Engineer: The target is the VPS37 C-terminal domain of human vacuolar protein sorting-associated protein 37A: KSTFEKKMQRQHELSESCSASALQARLKVAAHEAEEESDNIAEDFLEGKMEIDDFLSSFMEKRTICHCRRAKEEKLQQAIAMHSQFHAPL

The starting antibody Fv, numbered sequentially along each chain, is: VH: QVQLVQSGAEVKKPGASVKVSCKASGYTFTHDAINWMRQAPGQGLEWMGWIKIRYGTPTYADKFQGRVTFTLDTSISTAYMELSRLRSDDTAVYYCARSIYFVSDNEYWGQGTLVTVSS VL: DVVMTQSPLSLPVTLGQPASISCRSSQSLLDSDGLHLLHWYLQKPGQSPQLLIYLAVVRDSGVPDRFSGSGSGTDFTLKISRVEAEDVGVYYCMQSLQSPYTFGQGTKLEIK

This is the structural model for those sequences.
Amino acid sequence: KSTFEKKMQRQHELSESCSASALQARLKVAAHEAEEESDNIAEDFLEGKMEIDDFLSSFMEKRTICHCRRAKEEKLQQAIAMHSQFHAPL
Amino acid sequence: QVQLVQSGAEVKKPGASVKVSCKASGYTFTHDAINWMRQAPGQGLEWMGWIKIRYGTPTYADKFQGRVTFTLDTSISTAYMELSRLRSDDTAVYYCARSIYFVSDNEYWGQGTLVTVSS
Amino acid sequence: DVVMTQSPLSLPVTLGQPASISCRSSQSLLDSDGLHLLHWYLQKPGQSPQLLIYLAVVRDSGVPDRFSGSGSGTDFTLKISRVEAEDVGVYYCMQSLQSPYTFGQGTKLEIK
């Protein structure tokens, strides 16, 4: 259509490509951080630094966050693989 | 928001030691690492090592093993780097940086501390 | 030690034009989790280094989107789509896969 539309399309394509790989990296880091935090909470409880009610609520929260991030990471990997499977990059 | 404020410039003679402080504010001083780097005048950056904040466990670059010590005072959110048996080629700006320990991205840097070693 | 080699070491550019800086490592920077432990910093004159890109591709918060990182394995690139006056300084790549962590020699970007 117009030169403006071509420019907008090119910028969108670059943004989406960077977003996907950057999001993948960010999800991997975020999942690792949540796992580390849950491990630290468990260690604090075992060392007697935390009461059981505080431990249960904090630990379960971080485990849930970690599992959700791992699940999102897996879905993103699948989506990226399927997207690139049939055609040159979109 | 996140700030790392380092101690002031120092002038030392060969053979002395220097201790540089790095005070953190604007975040909880618990889950990350503090990296230490230096930059000789007109030169590039050199990594000296890091210390995990939660455990206080340092890792030193081999070049500095035996001369450098990293410590923490978590009650005042401060990390320290002490370099001993100074030589003239230790003249440099010393930086601390906060990072995610398993990534070492060094997102936040102190303002730098000039250490001059001269006779 | 992992050797990091930047090119070019001196990069004069015209305002508004693109710039590209290459960083090559002596061994792969891919970790077991599929992350490339390669980071880019800018040191403006008289200032501390500041993080631009981490994990080869992730733009740090507050970094303009004209900066982008790419690459894999041993070959990495930092691109600036339109150079502005505030982009002047020395750019460093750094690897954090293997101790000791090492920096490239630096690329001095200047406006001509």
């Amino acid at each position: 259509k117009s030169t403006f539309e071509k420019k907008m399309q090119r910028q969108h394509e670059l943004s989406e490509s960077c977003s996907a790989s950057a999001l993948q990296a960010r999800l991997k880091v975020a999942a690792h951080e949540a796992e580390e935090e849950s491990d630290n909470i468990a260690e604090d409880f075992l060392e007697g630094k935390m009461e059981i009610d505080d431990f249960l609520s904090s630990f379960m929260e971080k485990r849930t966050i970690c599992h959700c991030r791992r699940a999102k990471e897996e879905k993103l990997q699948q989506a990226i693989a399927m997207h690139s499977q049939f055609h040159a990059p979109l | 928001q996140v700030q790392l404020v380092q101690s002031g410039a120092e002038v030392k003679k060969p053979g002395a030691s220097v201790k540089v402080s790095c005070k953190a504010s604007g975040y909880t001083f618990t889950h990350d690492a503090i990296n230490w780097m230096r930059q000789a005048p007109g030169q590039g950056l050199e990594w000296m090592g890091w210390i995990k904040i939660r455990y206080g466990t340092p890792t030193y670059a081999d070049k500095f093993q035996g001369r450098v010590t990293f410590t923490l005072d978590t009650s005042i959110s401060t990390a320290y780097m002490e370099l001993s048996r100074l030589r003239s080629d230790d003249t440099a700006v010393y930086y601390c940086a906060r990072s995610i320990y398993f990534v070492s991205d060094n997102e936040y840097w102190g303002q730098g501390t000039l250490v001059t070693v001269s006779s | 030690d992992v050797v990091m080699t930047q090119s070019p070491l001196s990069l004069p550019v015209t305002l508004g034009q693109p710039a590209s800086i290459s960083c090559r490592s002596s061994q792969s920077l891919l970790d077991s989790d599929g992350l490339h432990l390669l980071h880019w910093y800018l040191q403006k004159p008289g200032q501390s280094p500041q993080l631009l890109i981490y994990l080869a591709v992730v733009r740090d918060s507050g970094v303009p989107d004209r900066f982008s990182g790419s690459g894999s394995g041993t070959d990495f690139t930092l691109k600036i789509s339109r150079v502005e006056a505030e982009d002047v300084g020395v750019y460093y790549c750094m690897q954090s896969l293997q101790s000791p962590y090492t920096f490239g020699q630096g690329t001095k970007l200047e406006i001509k």

Analyst: Every structure and binding outcome here is computed; none comes from an assay.

Engineer: With H: and L: marking the binder's heavy and light chains, and target residues unprefixed, in which direction do H:H31T and H:F102Y push binding?

Analyst: Probably downward, by prediction. H:T31 in CDR-H1 gains packing against E33 and E36. In CDR-H3, H:F102 rests on V29, H32 and E33; tyrosine keeps H32 and hydrogen-bonds to the V29 backbone. But the pose shifts, and H:R54 loses its N40 hydrogen bonds and E43 salt bridge, which may outweigh those gains.

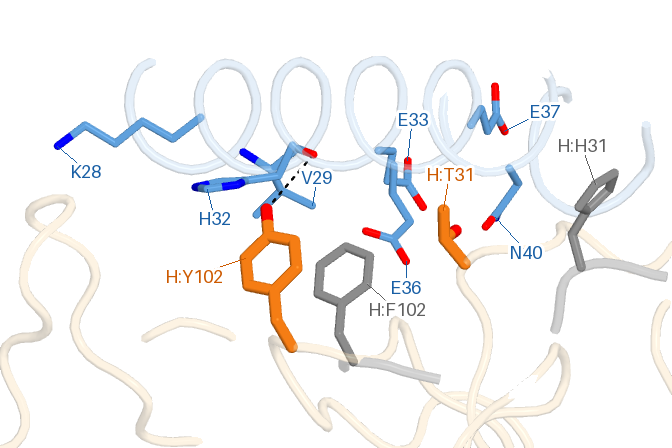
H:H31T and H:F102Y near V29, H32, E33 and E36, with old side chains gray, new ones orange and target residues blue. In every panel, a dashed line is a polar contact in that particular model; the discussion ignores those that don't recur across predictions.

Engineer: What happens to binding in the H:F102Y, L:L35Q, L:V58W mutant?

Analyst: Predicted binding falls sharply. In the parent, our best design so far, L:L35 in CDR-L1 lies against A25 and K28, and L:V58 in CDR-L2 against A22 and R26. Polar glutamine and bulky tryptophan may spoil that fit, but no reliable pose emerges.

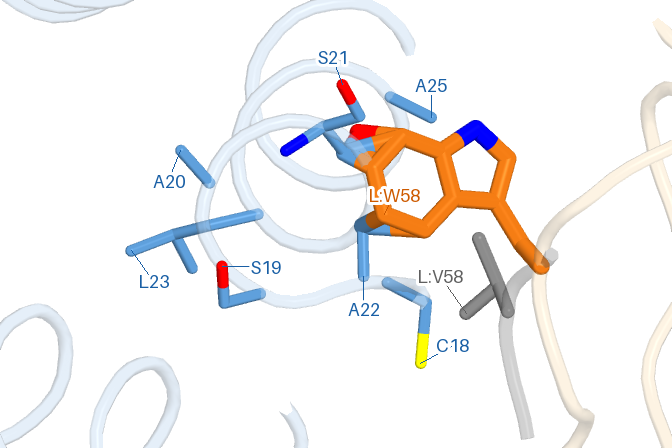
L:V58W with S21, A22 and A25.

Engineer: Does the H:F29S, L:V57I mutant lose affinity?

Analyst: Yes, a large loss is predicted. L:V57 touches S21 and A22, while H:F29 has no lasting target contact. Removing its ring might unsettle CDR-H1, but the mutant's placement is too uncertain to tell.

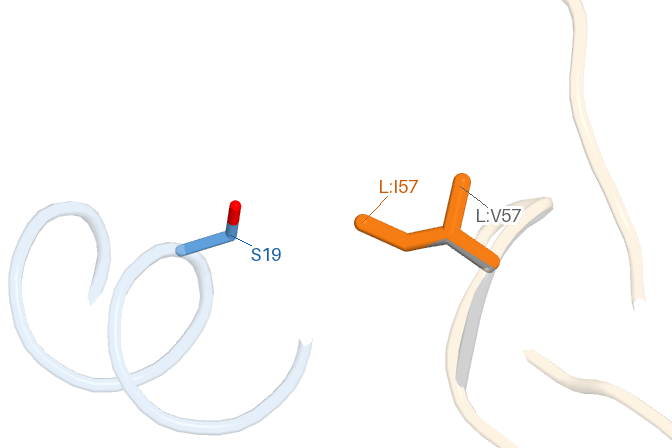
L:V57I near S19, with the old binder laid onto the new pose.

Engineer: What would you expect H:R54Y, H:N106L and L:V57I to do to binding?

Analyst: I expect they probably weaken it. H:R54 in CDR-H2 hydrogen-bonds to N40 and pairs with acidic E43 and D44; the tyrosine holds none of them in this different pose. L:I57 moves to S19 and L23, and H:106 stays uninvolved.

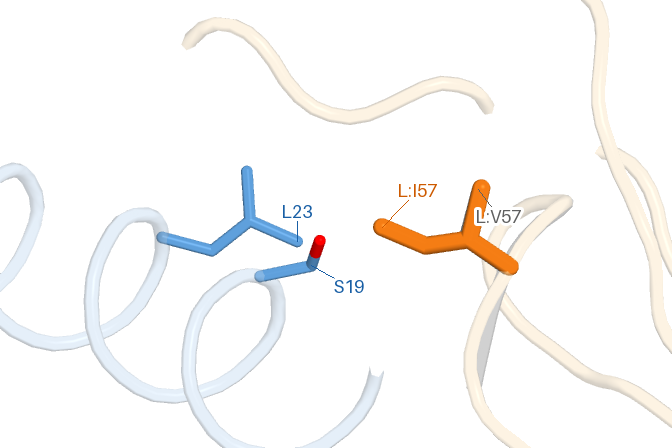
L:V57I near S19 and L23, with the old binder overlaid on the new pose.

Engineer: How do you rate H:F102N with L:V58E?

Analyst: Very harmful, by prediction. Both replace hydrophobic packing residues with polar ones, plausibly giving up cover over V29 and A22, though the new contacts cannot be trusted.

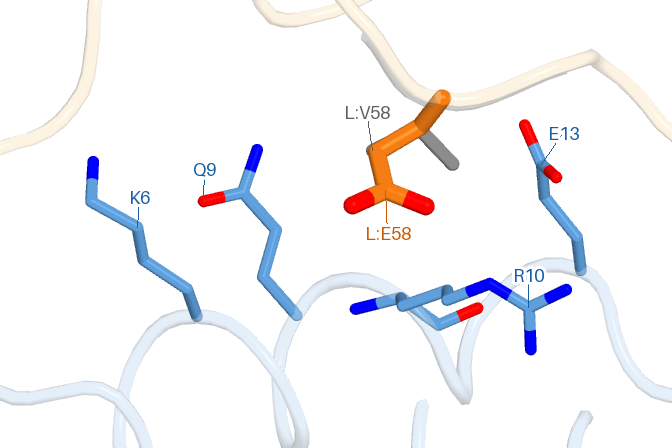
L:V58E with K6, Q9, R10 and E13, the old binder overlaid on the new pose.

Engineer: Does the H:R54Y, H:Y55R, H:F102Y, H:N106L mutant bind more tightly or more loosely than the parent?

Analyst: Probably more loosely, as modelled. H:54 and H:55 abandon the patch around N40 and E43, and H:106 still makes no steady contact. The antibody sits differently, with H:Y102 against H67, C68, A71 and K72.

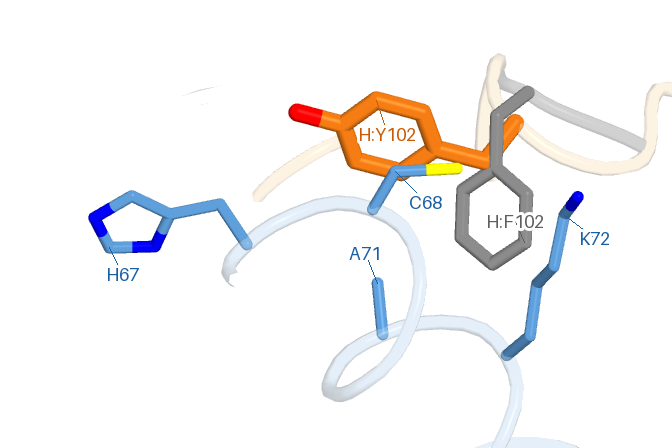
H:F102Y with H67, C68, A71 and K72, the old binder overlaid on the new pose.

Engineer: Which way do H:R54Y, H:F102Y and L:V57I push binding?

Analyst: Steeply downward, the prediction says. Losing the H:R54 salt bridges may contribute, but without a dependable pose the cause stays open.

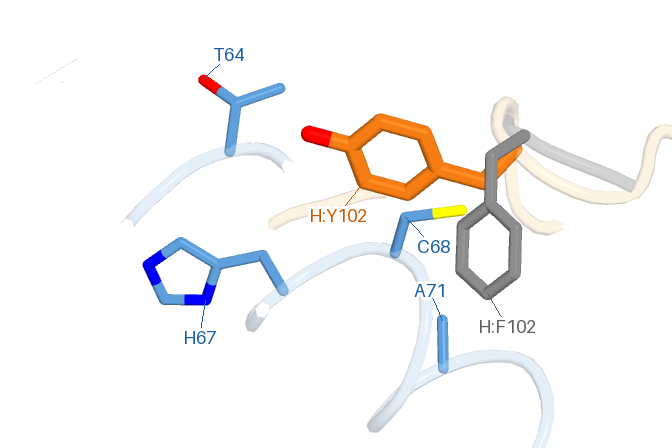
H:F102Y with T64, H67, C68 and A71, the old binder overlaid on the new pose.

Engineer: What happens with H:D32N, H:N106F, H:E107D and L:D60H?

Analyst: Predicted binding stays about level. None of these positions steadily touches the target, before or after. Elsewhere, L:D33 gains a hydrogen bond to H32, while H:R54 loses its E43 salt bridge and H:Y101 its E36 hydrogen bond.

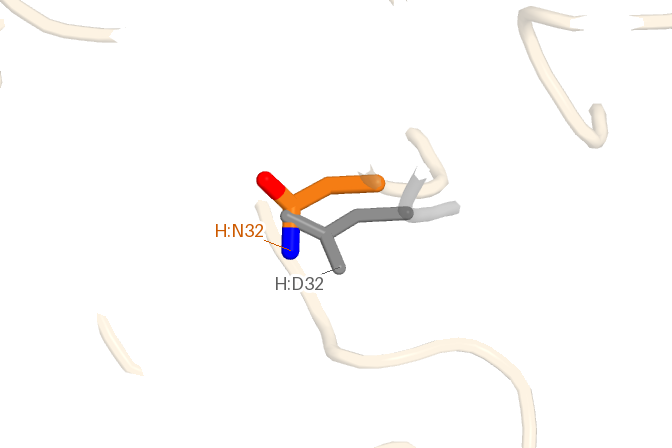
H:D32N, with no target residue close enough to draw.

Engineer: Does the H:Y101H, L:L35W, L:Y54E, L:V58R mutant lose affinity?

Analyst: Yes, computed affinity drops heavily. The edits replace the tyrosine bonded to E36, a framework tyrosine grazing R26, and the aliphatic side chains against A22 and A25. No trustworthy pose shows which matters most.

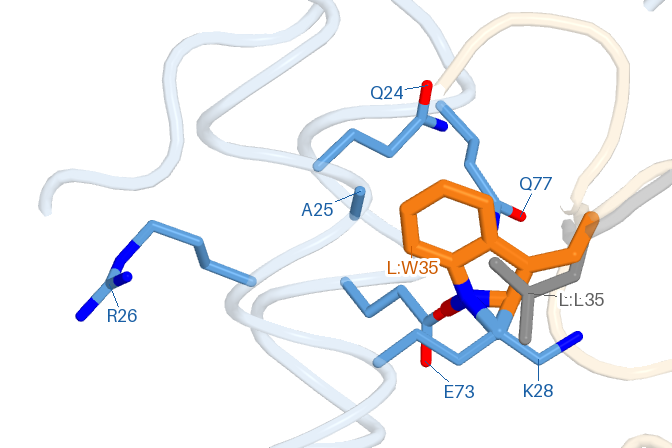
L:L35W with A25, K28, E73 and Q77, the old binder overlaid on the new pose.

Engineer: What should H:Y101P and H:F102Y do to binding strength?

Analyst: They are predicted to weaken it. Proline cannot reproduce tyrosine's hydrogen bond to E36 and may reshape CDR-H3, although the mutant's pose is unresolved.

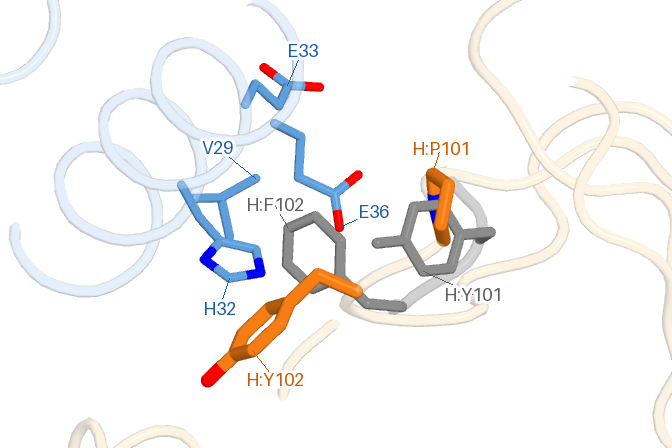
H:Y101P and H:F102Y with V29, H32, E33 and E36.

Engineer: Rate H:V103I, H:D105P and L:S96A as changes to binding.

Analyst: Roughly neutral, by prediction. The longer H:I103 packs against V29, which valine only brushes; the other edited positions stay off the target. H:Y101 gains H32 packing, but H:F102 leaves V29, and hydrogen bonds from H:Y55 to E43 and H:Y101 to E36 disappear.

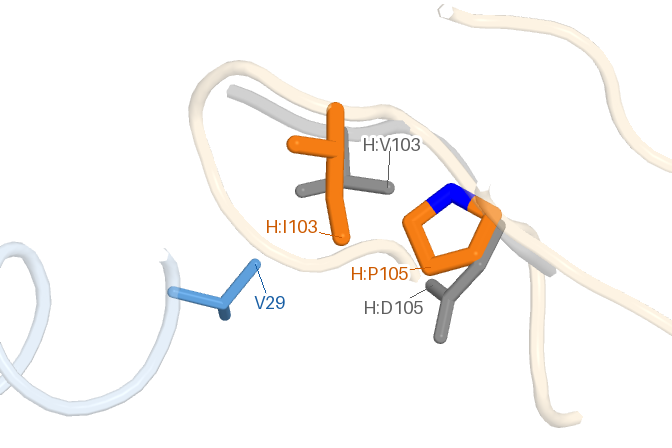
H:V103I and H:D105P with V29.

Engineer: Is the H:I100K, H:Y101K, H:F102V, L:V57W mutant tighter or looser than the parent?

Analyst: Far looser, as computed. CDR-H3 loses the rings lying along V29, H32, E33 and E36, and tryptophan may crowd S21 and A22. No clear pose confirms either explanation.

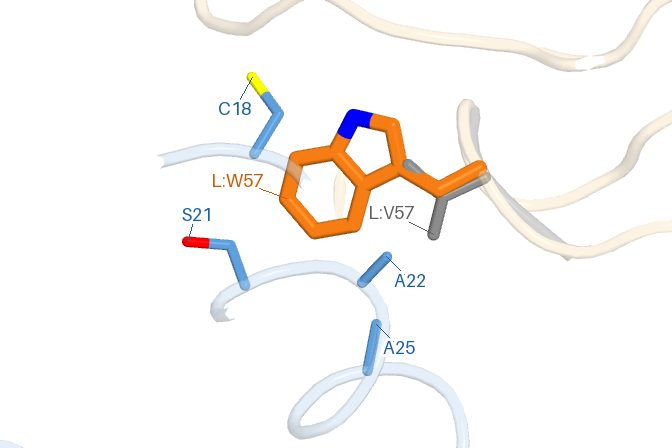
L:V57W with C18, S21, A22 and A25, the old binder overlaid on the new pose.

Engineer: In which direction do H:F102Y, L:D33N, L:V57I and L:D60F push binding?

Analyst: Hardly anywhere, by prediction. L:N33 keeps the hydrogen bond to K28, presumably because it uses the backbone. H:Y102 retains only H32, L:I57 only S21, and L:60 stays clear. New contacts, including an H:K52 salt bridge to E36, may offset the bonds H:R54 loses to N40 and E43.

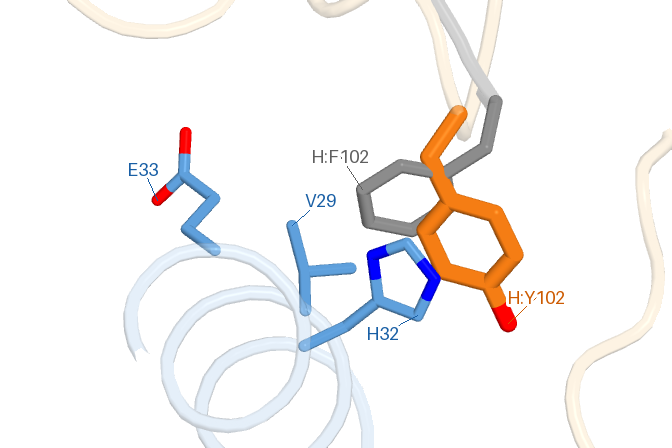
H:F102Y with V29, H32 and E33.

Engineer: What happens to binding with H:I100R and H:F102Y?

Analyst: It is predicted to rise, and this mutant becomes the parent. H:I100 only skims V29 and E33, whereas arginine forms a salt bridge with E33. H:102 narrows its packing to H32. Matching the acidic helix with a positive charge is the plausible gain, though the arginine never appears alone.

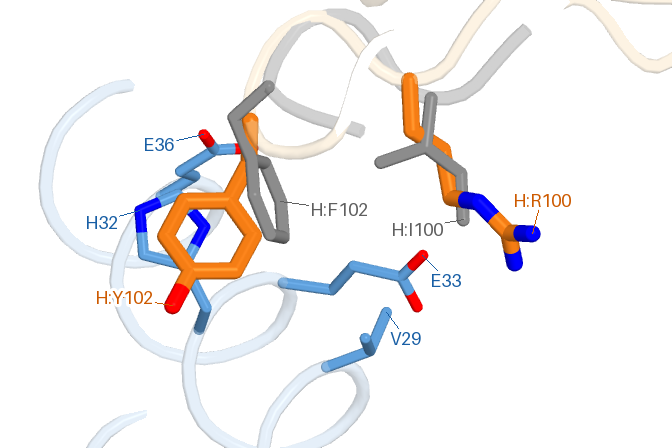
H:I100R and H:F102Y with V29, H32, E33 and E36.

Engineer: Does this parent lose affinity with H:F29S and L:V57I?

Analyst: No, predicted affinity is about preserved, and the parent stays. H:29 remains off the target, L:I57 adds A22 to its S21 contact, and L:L55 leaves A25. The same pair does far worse in the starting design, so its effect seems to depend on the background.

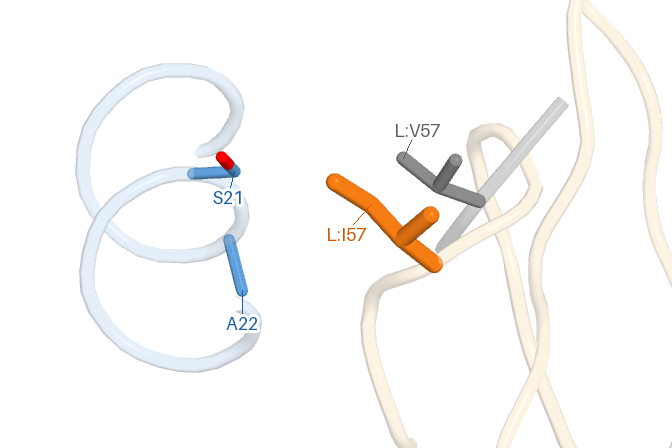
L:V57I with S21 and A22.

Engineer: What would you expect from H:H31T, H:Y55R and L:D31N?

Analyst: Stronger predicted binding, so all three carry forward. H:Y55 hydrogen-bonds to E43 and packs there; arginine forms salt bridges with E43 and E47, which may outweigh its nearness to positive K49. H:T31 gains packing on E36, H:R100 and H:Y102 settle against V29, and L:31 stays out of contact. No single edit can take the credit.

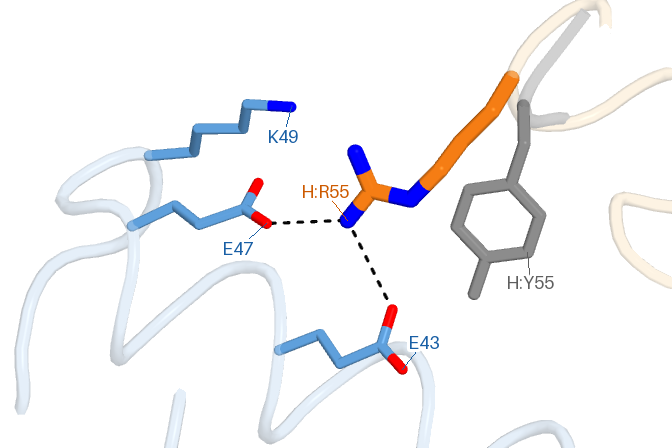
H:Y55R with E43, E47 and K49, the old binder overlaid on the new pose.

Engineer: How do you rate H:R54Y, H:S99G, H:Y101T and L:V57I?

Analyst: Slightly beneficial, by prediction, and they are kept. H:Y54 gives up the salt bridges but retains the N40 backbone hydrogen bond, packs along N40, E43 and D44, and hydrogen-bonds to D44. Perhaps H:R55 now supplies the charge this patch needs. H:T101 loses the E36 hydrogen bond and scarcely reaches that residue, L:I57 keeps S21 but drops A22, and H:99 remains off the target.

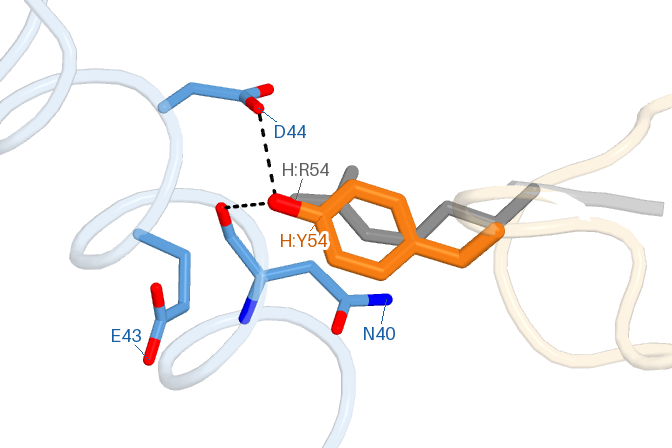
H:R54Y with N40, E43 and D44.

Engineer: Which design is best overall?

Analyst: That last mutant, predicted to bind far better than the start, with moderate confidence in its interface: VH: QVQLVQSGAEVKKPGASVKVSCKASGYTFTTDAINWMRQAPGQGLEWMGWIKIYRGTPTYADKFQGRVTFTLDTSISTAYMELSRLRSDDTAVYYCARGRTYVSDNEYWGQGTLVTVSS VL: DVVMTQSPLSLPVTLGQPASISCRSSQSLLNSDGLHLLHWYLQKPGQSPQLLIYLAIVRDSGVPDRFSGSGSGTDFTLKISRVEAEDVGVYYCMQSLQSPYTFGQGTKLEIK

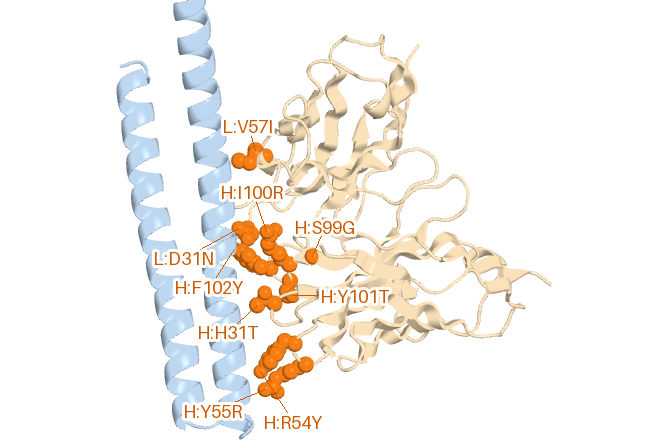
The final complex, with the target pale blue, the binder pale orange and side chains differing from the start as orange spheres.

Engineer: What does this target want from a binder?

Analyst: The predictions favor arginines facing its acidic helix: H:R100 at E33, and H:R55 at E43 and E47. They also favor an aromatic H:102 over V29 and H32, and a side chain at H:54 that packs and hydrogen-bonds around N40 and D44. Tyrosine there, like H:T31 against E36 and E37, features in an improvement only once H:R100 is present.

On the light chain, they favor modest aliphatic side chains at L:35, L:57 and L:58, covering the stretch from S21 to K28, with the L:33 backbone bonding to K28. They argue against bulky aromatic or polar replacements at those aliphatic positions, removing the H:102 ring, or dropping H:R54 before the other arginines are in place. Since every mutant combines edits, each preference is an inference.